Designing a minibinder against the SleB domain of an Opitutus cell wall hydrolase

An isoleucine on an exposed strand is the landmark of this site on the cell wall hydrolase SleB domain-containing protein from Opitutus sp. ER46. The starting design, a 77-residue minibinder, pairs a short strand with the target's and lays part of a helix across that isoleucine. Every structure and binding outcome here is predicted in silico by a model, not measured.

Target sequence: MSCLHAGAIPYIVPPETPQTFSPTRPSSIAAPSILVSIPKYELSDADRQTIAACLILEAASQGDFGMRAVMSVIRNRARELPELFVPTVMKGKQFSALNSVTSGRESLRRLVARAQRDRMWPVALRIVDEAAGPKWHDPTGGATHYTRTGERTTWTRSLARTTTIGRHAFYR

Starting binder: MADDIEFTPDELLDLLDAIGEDSPVVRRFRRKLERIRRLAAEGNEEEARRVARSGFGDREMRRLLNRLRRRYERRQQ

In silico complex, binder last:
């Protein structure tokens, strides 16, 4: 029987104690493991550019770290799922930089073209690519909201302040 | 192939339980995983592999698979 004891260590996991992959089989003859392959999700170029444009318009003046902070909020609201980045930023009134598109006053193409002219565009693209990858450091303490420092909104009283980065105060 | 992660049906069922979502796409994937398990237990490996390789063209399914993969990847850190 090919399912002797070690079973399933075809993955990039520490081999020391992964006993969870040697389950009790229901039949007396151990069935061979049938594997389901899950491909890596790749963010489309259009989605990459849309999110990078959001970072530019929200925080390019605050540099790499400020844009990473905004990207962290996007990630947190998207539950860290890159395929949800664009729906997250396009949900009405969630990110003011995109209000012109969600209201129909401007096409997404024109908004992206405006953002692409910013010198920080290559930095924004790198941040988006990193955020879509497996490793990300969130400097915001898990924030799901932010506003400009000193501004008060109705929701700031109902959320916990986590940190201030650049000209933004972050909340969860 | 190059960047794919391979899972057993049991591993994927555990990941589905961990996300705790009850949606049509989750129920459909759970049924698929259970079918793979039954076919393998019956010794019908060829059909089990065919089922395991099929049905991934749907956008909602691809989103679910990415959520499962990312949850797995976070556990490895």
């Amino acid at each position: 029987m090919s399912c002797l004891h070690a079973g399933a260590i075809p993955y990039i996991v520490p081999p020391e104690t992964p006993q969870t992959f040697s389950p009790t089989r229901p039949s007396s003859i151990a069935a061979p493991s049938i594997l389901v392959s899950i491909p890596k999700y790749e963010l489309s170029d259009a989605d990459r550019q849309t999110i990078a444009a959001c970072l530019i318009l929200e925080a390019a003046s605050q540099g790499d770290f400020g844009m990473r902070a905004v990207m962290s909020v996007i990630r947190n609201r998207a539950r860290e799922l890159p395929e949800l980045f664009v729906p997250t930023v396009m949900k009405g009134k969630q990110f003011s930089a995109l209000n012109s598109v969600t209201s129909g006053r401007e096409s997404l193409r024109r908004l992206v073209a405006r953002a692409q002219r910013d010198r920080m565009w290559p930095v924004a693209l790198r941040i988006v690519d990193e955020a879509a990858g497996p490793k990300w450091h969130d400097p915001t303490g898990g924030a799901t909201h932010y506003t400009r420092t000193g501004e008060r909104t109705t929701w700031t009283r109902s959320l916990a302040r986590t940190t201030t980065i650049g000209r933004h105060a972050f909340y969860r | 192939m190059a960047d794919d992660i391979e899972f057993t049906p049991d591993e994927l069922l555990d990941l589905l339980d961990a996300i705790g979502e009850d949606s049509p796409v989750v129920r459909r994937f759970r049924r698929k995983l259970e079918r793979i398990r039954r076919l393998a237990a019956e010794g019908n490996e060829e059909e089990a592999r065919r089922v395991a390789r099929s049905g991934f063209g749907d956008r909602e399914m691809r989103r679910l698979l990415n959520r499962l993969r990312r949850r797995y990847e976070r556990r490895q850190q």

The isoleucine is the target's I38. Binder residues I5 and F7 form backbone hydrogen bonds with target I38 and V36 respectively, while binder helices 2 and 3 rest against target I34. The binder's helix 4 crosses I38 and reaches target Y41 and the stretch around E80 and E83. All mutations are in the binder, and each mutant is made from the running best and compared with it.

With R69I+R74Y, the binder is predicted to bind the target about as tightly as the starting design does. In helix 4, R69 hydrogen bonds to the backbone of target I38 and lies against I38, P39 and K40. Isoleucine cannot make that bond, but it stays against I38 and K40. Further along the helix, R74 gives up a salt bridge with target E80, and the tyrosine meets target K135 instead. The binder shifts, and its D3 gains a backbone hydrogen bond with target K40, so gains and losses may cancel. Neither mutation is kept.

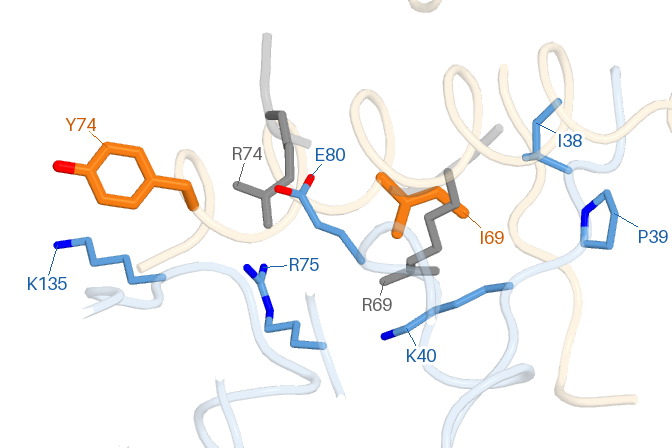
R69I+R74Y with target I38, P39, K40, R75, E80 and K135, showing old side chains in gray, new ones in orange and target residues in blue. Each close-up shows one of several predicted models, with close polar atoms joined by dashes; some don't hold up in repeat predictions, and the text doesn't count them.

When R67F is introduced into the running best, predicted binding improves. The arginine, in helix 4, only grazes target L81 and E83, whereas the phenylalanine settles against L81. An aromatic ring is a natural partner for an exposed leucine, and covering that nonpolar surface probably explains the gain. The binder also moves, bringing its Q77 against target K135 and its R70 near the like charge of target R75. R67F is carried forward.

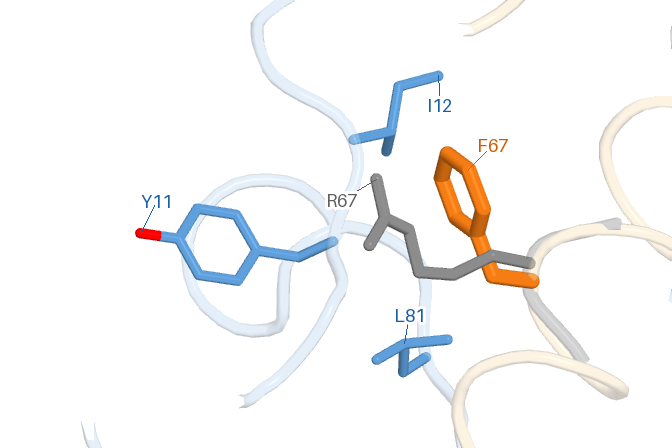
R67F with target Y11, I12 and L81, the old binder overlaid on the new pose.

What D4P does, in the model, is reduce binding. D4 sits in the loop just before the binder's strand and touches target I38 and P39. The proline mutant has no reliably predicted placement, so there are no new contacts to read. Proline restricts the backbone, which may be awkward next to the paired strands in this particular design. The aspartate stays.

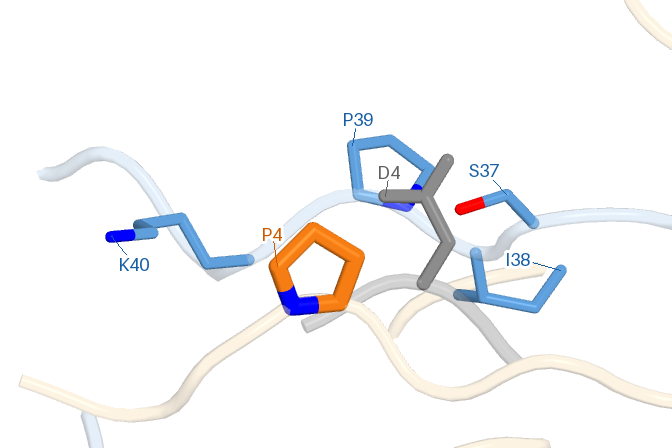
D4P with target S37, I38, P39 and K40.

With R69N, the computed affinity for the target falls sharply, and the model cannot place the binder with confidence. Asparagine is short and polar, a poor substitute for the long arginine that lies along target I38, P39 and K40 and bonds to the I38 backbone. Isoleucine lacks that bond too, yet is tolerated alongside R74Y, so the larger loss here may be the nonpolar contact. R69 is retained.

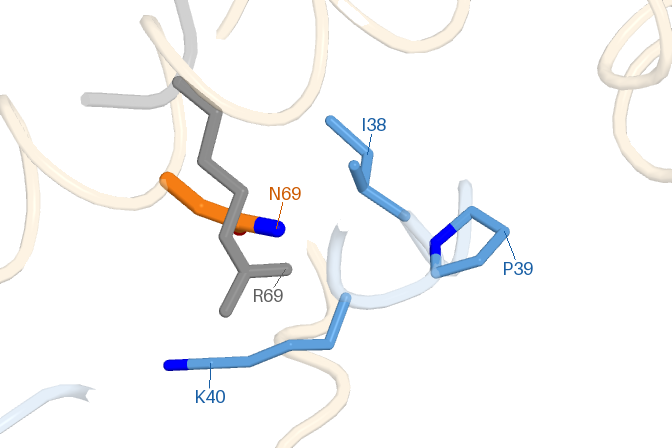
R69N with target I38, P39 and K40.

As a variant of the running best, L64E is predicted to be a much weaker binder. L64, in helix 4, has no consistent contact with the target, and the glutamate mutant yields no dependable model of the complex. Lost contacts therefore cannot explain the result. The leucine may help hold the binder's helices together, a job that a charged side chain would do badly. The mutation is dropped.

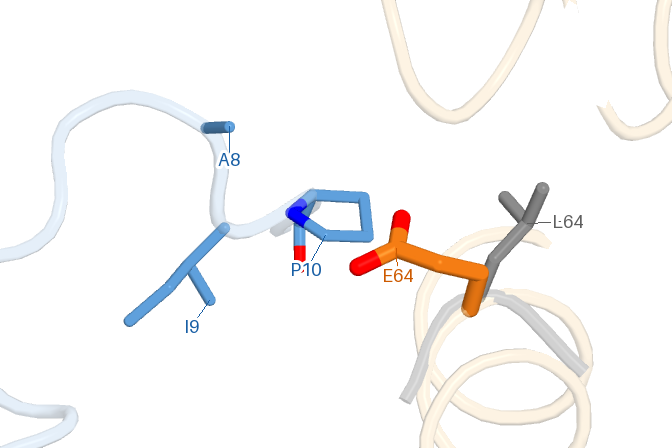
L64E with target A8, I9 and P10.

N66G, when compared with the running best, produces much tighter predicted binding. The asparagine in helix 4 only brushes target Y41 and L81, and the glycine is just as slight a presence near Y41 and E83. The real changes come elsewhere as the binder resettles. Its R59 forms a salt bridge with target D47, its R63 lies against target Y41 and its L12 reaches target I38. Binder R70 leaves the like charge of target R75, though it also loses target P82, and binder F56 loses target V36. Glycine usually costs a helix some stability, but removing the side chain here seems to let the helix seat better. N66G joins the running best.

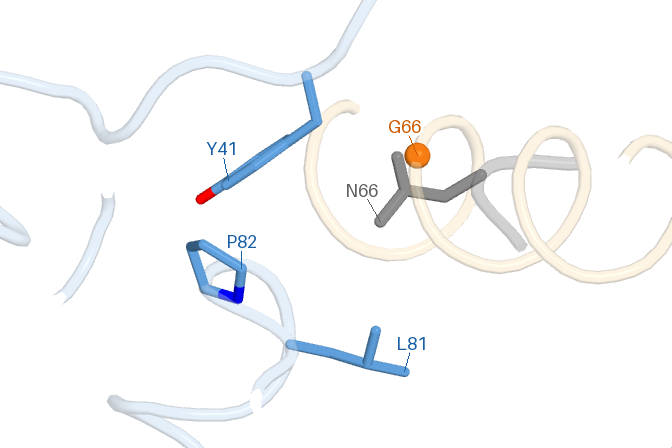
N66G with target Y41, L81 and P82.

With R49F+R62N, the binder appears in the model to hold the target about as tightly as before. Position 49, in helix 3, rests on target I34 as either arginine or phenylalanine. In helix 4, R62 skims target Y41 and S44, and the asparagine skims only Y41. Binder E45 loses its contact with I34. The ring finds no new partner and position 62 is marginal either way, which fits the lack of change. Neither mutation is adopted.

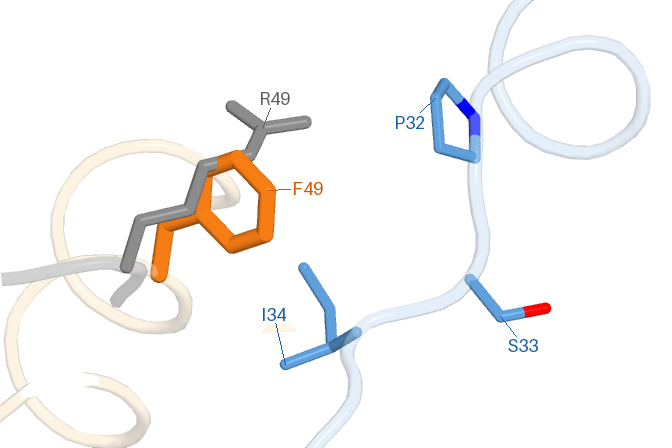
R49F with target P32, S33 and I34.

When E45D+R63Y is introduced, modelled binding is weakened. Position 45, in helix 3, touches target I34 with either acidic side chain. R63, in helix 4, lies against target Y41, E83, V86 and P87 and forms a salt bridge with target D47. Tyrosine keeps most of that packing, but it loses E83 and offers D47 a neutral hydrogen bond. Removing a positive charge from between these acidic residues is the likelier cause, even though binder R62 picks up a salt bridge with D47. E45D cannot be ruled out, and both mutations are left behind.

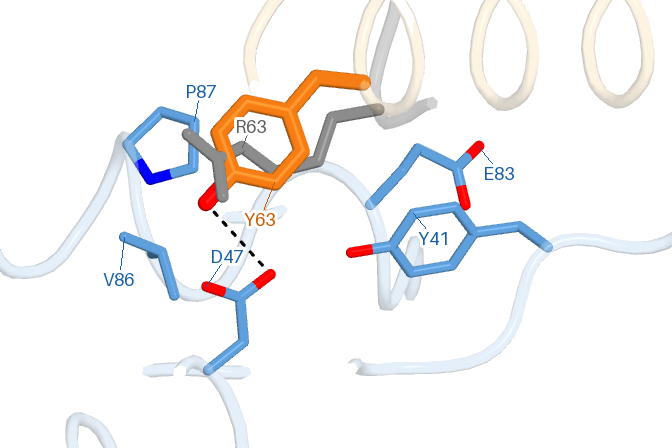
R63Y with target Y41, D47, E83, V86 and P87.

What R37L+R71L does is boost predicted binding. Neither position 37, in helix 2, nor position 71, in helix 4, has a lasting contact with the target before or after. The interface gains only a contact between binder R70 and target E83, which says little about the cause. Leucine favors helices, and the pair trims the positive charge of an arginine-rich binder, so the benefit may be indirect. The two are carried forward together, with no way to divide the credit.

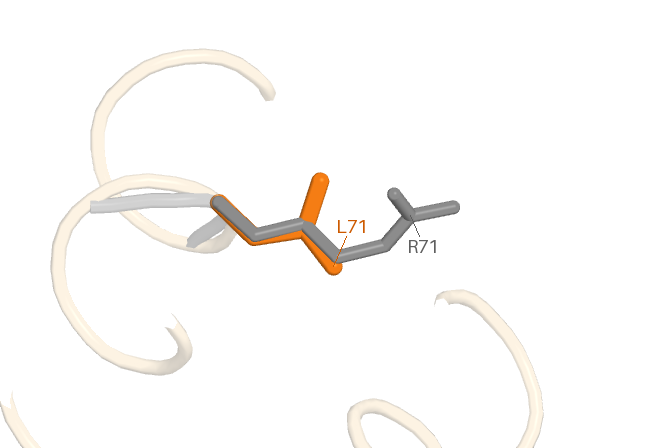
R71L, with no target residue near enough to be drawn.

With L65R, the expected affinity falls steeply. L65, in helix 4, sits against target I38, one branched hydrocarbon against another. The arginine mutant has no trustworthy docked structure. A long, charged side chain probably fits badly into this nonpolar contact beside the paired strands, and the leucine remains.

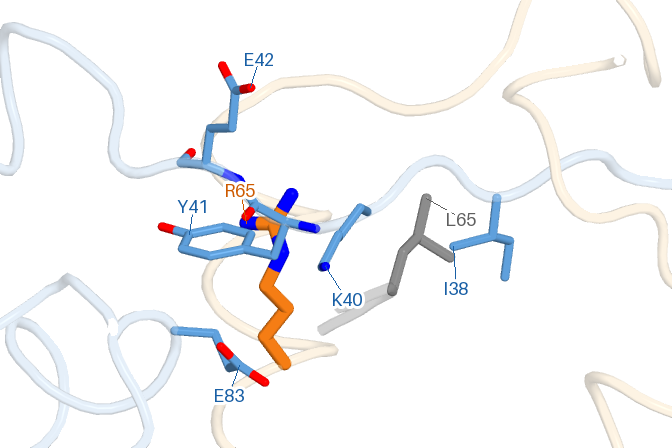
L65R with target I38, K40, Y41, E42 and E83.

As a variant of the current running best, D4P is predicted to bind about equally well. The aspartate in the N-terminal loop now touches target S37, I38 and P39, while proline touches only P39. The binder shifts and its A2 reaches target K40, perhaps making up the difference. The same mutation lowered predicted binding before N66G and R37L+R71L were present, so its effect seems to depend on the rest of the design. It is not kept at this point.

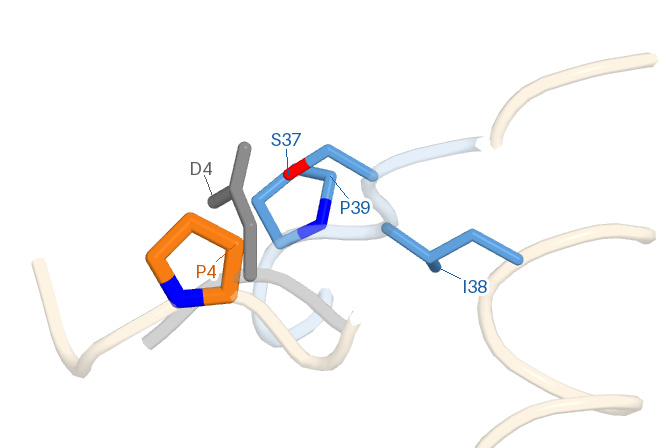
D4P with target S37, I38 and P39.

A18E+L65R produces far looser predicted binding than the running best. A18, in helix 1, has no regular contact with the target, while L65 again gives up its place against target I38. The model finds no convincing arrangement for the complex. L65R alone is enough for a loss of this kind, so the mutant reveals little about A18E. Both are discarded.

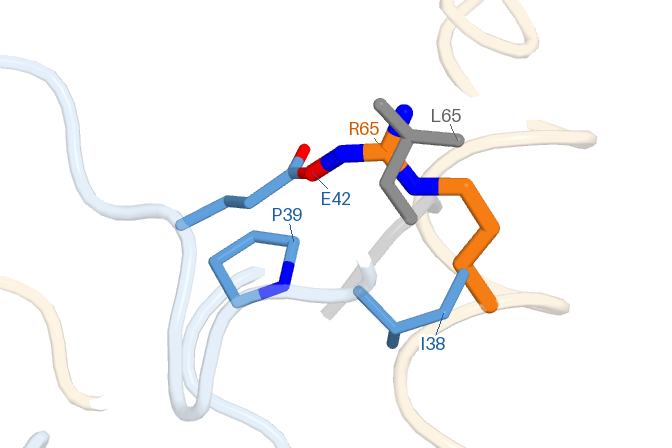
L65R with target I38, P39 and E42.

With D4P+R70A, the binder is predicted to bind more tightly. Proline again keeps only the loop's contact with target P39 at position 4. In helix 4, R70 lies against target L81 and E83 and forms a salt bridge with E83, whereas alanine retains just L81. Binder R74 now reaches L81 as well and hydrogen bonds to the backbone of target R79. D4P alone changes little in this same background, which points to R70A, by itself or together with the proline. The smaller side chain may let the end of the helix lie closer, repaying the lost salt bridge. Both mutations are carried forward.

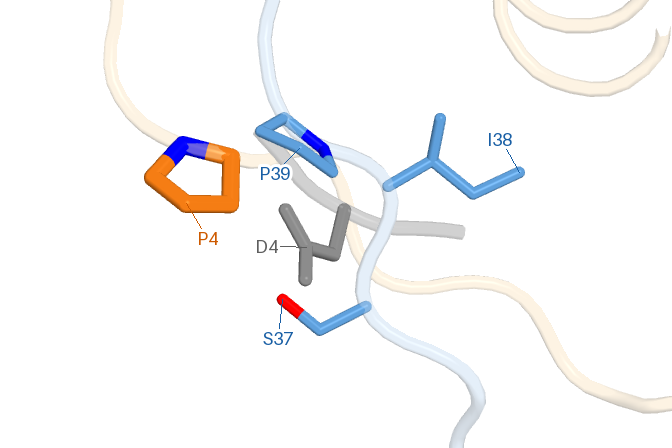
D4P with target S37, I38 and P39.

When T8W+D10M is introduced into the running best, computed binding weakens. T8, in the loop after the binder's strand, makes only glancing contact with target I34 and L35, and tryptophan lies against target P26 and L35. Position 10, in helix 1, stays off the target as either residue. The binder shifts, possibly to accommodate the large ring, but the contacts do not explain the loss or show which mutation causes it. Neither is kept.

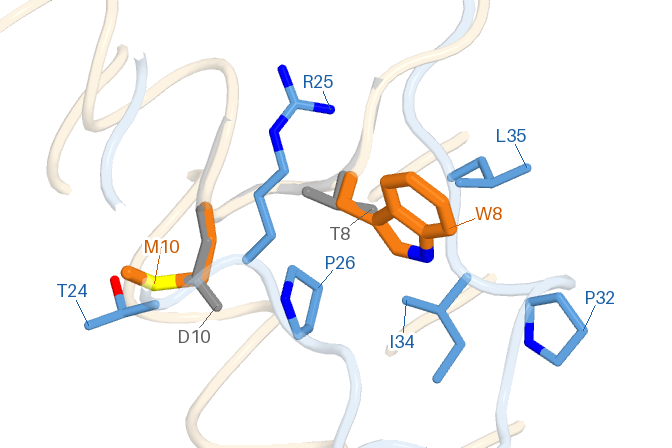
T8W+D10M with target T24, R25, P26, P32, I34 and L35, the old binder overlaid on the new pose.

What L65M does is greatly reduce predicted binding. Methionine touches target I38 just as leucine does, so the contacts give no reason for the drop. Together with L65R, this suggests that being nonpolar is not enough at this helix 4 position. It seems to need leucine's compact, branched shape, whether to fit I38 or to support the binder's own fold. L65 stays.

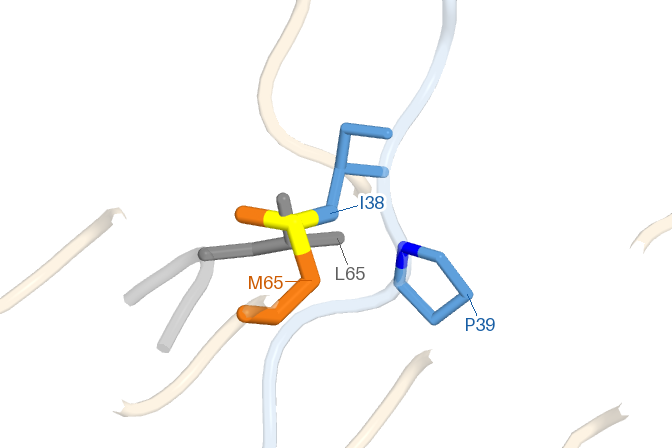
L65M with target I38 and P39.

With D10E, the modelled affinity stays about where it was. Neither side chain at this helix 1 position holds a contact with the target. Lengthening it by one carbon preserves the charge and gives little reason for the interface to change. The running best keeps D10.

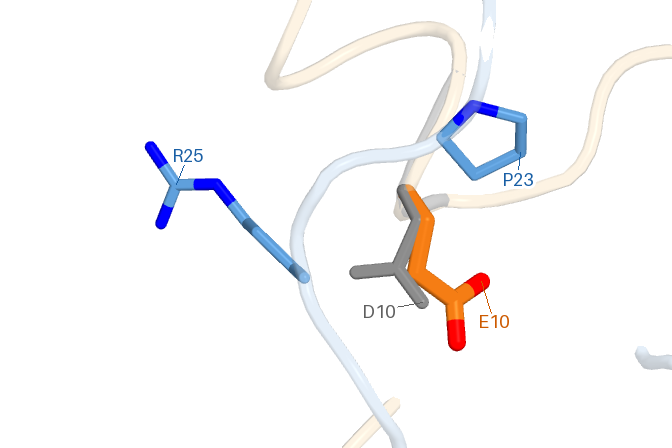
D10E with target P23 and R25, the old binder overlaid on the new pose.

The best design overall carries D4P+R37L+N66G+R67F+R70A+R71L. It is predicted to bind far better than the starting design, and its interface is modelled with confidence.

Final binder: MADPIEFTPDELLDLLDAIGEDSPVVRRFRRKLERILRLAAEGNEEEARRVARSGFGDREMRRLLGFLRALYERRQQ

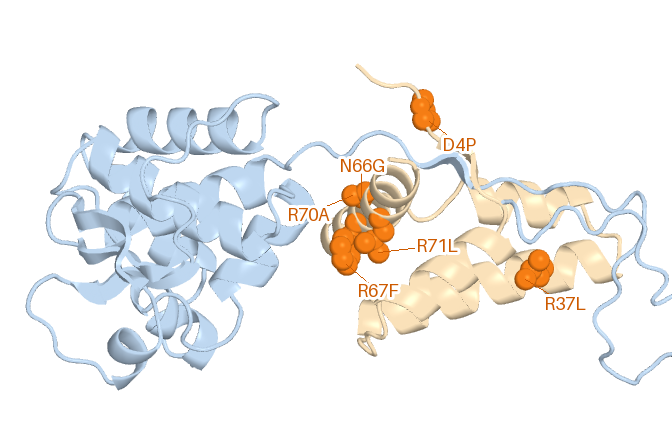
The whole final complex, with the target in pale blue, the binder in pale orange and side chains that differ from the start as orange spheres.

The predictions favor a binder that pairs its backbone with target V36 and I38, as binder F7 and I5 do, and surrounds that strand with nonpolar side chains. Binder F7, L12 and L65 cover I38, L12 and F56 cover V36, and I36, A48 and R49 cover target I34. Position 65 does best as leucine. Position 69 appears to need enough nonpolar bulk to lie against target I38 and K40, and arginine adds a hydrogen bond to the target's backbone.

Along the rest of helix 4, the predictions favor arginines at 59 and 63 facing target D47, and a phenylalanine at 67 against target R79, L81 and L84. Glycine at 66 and alanine at 70 seem to leave room for the helix to settle, with binder R74 reaching the backbone of target R79. Leucines at 37 and 71 are favored as a pair, and proline at 4 only in some backgrounds. The changes to avoid are arginine or methionine at 65, asparagine at 69 and glutamate at 64, along with the pairs E45D+R63Y and T8W+D10M.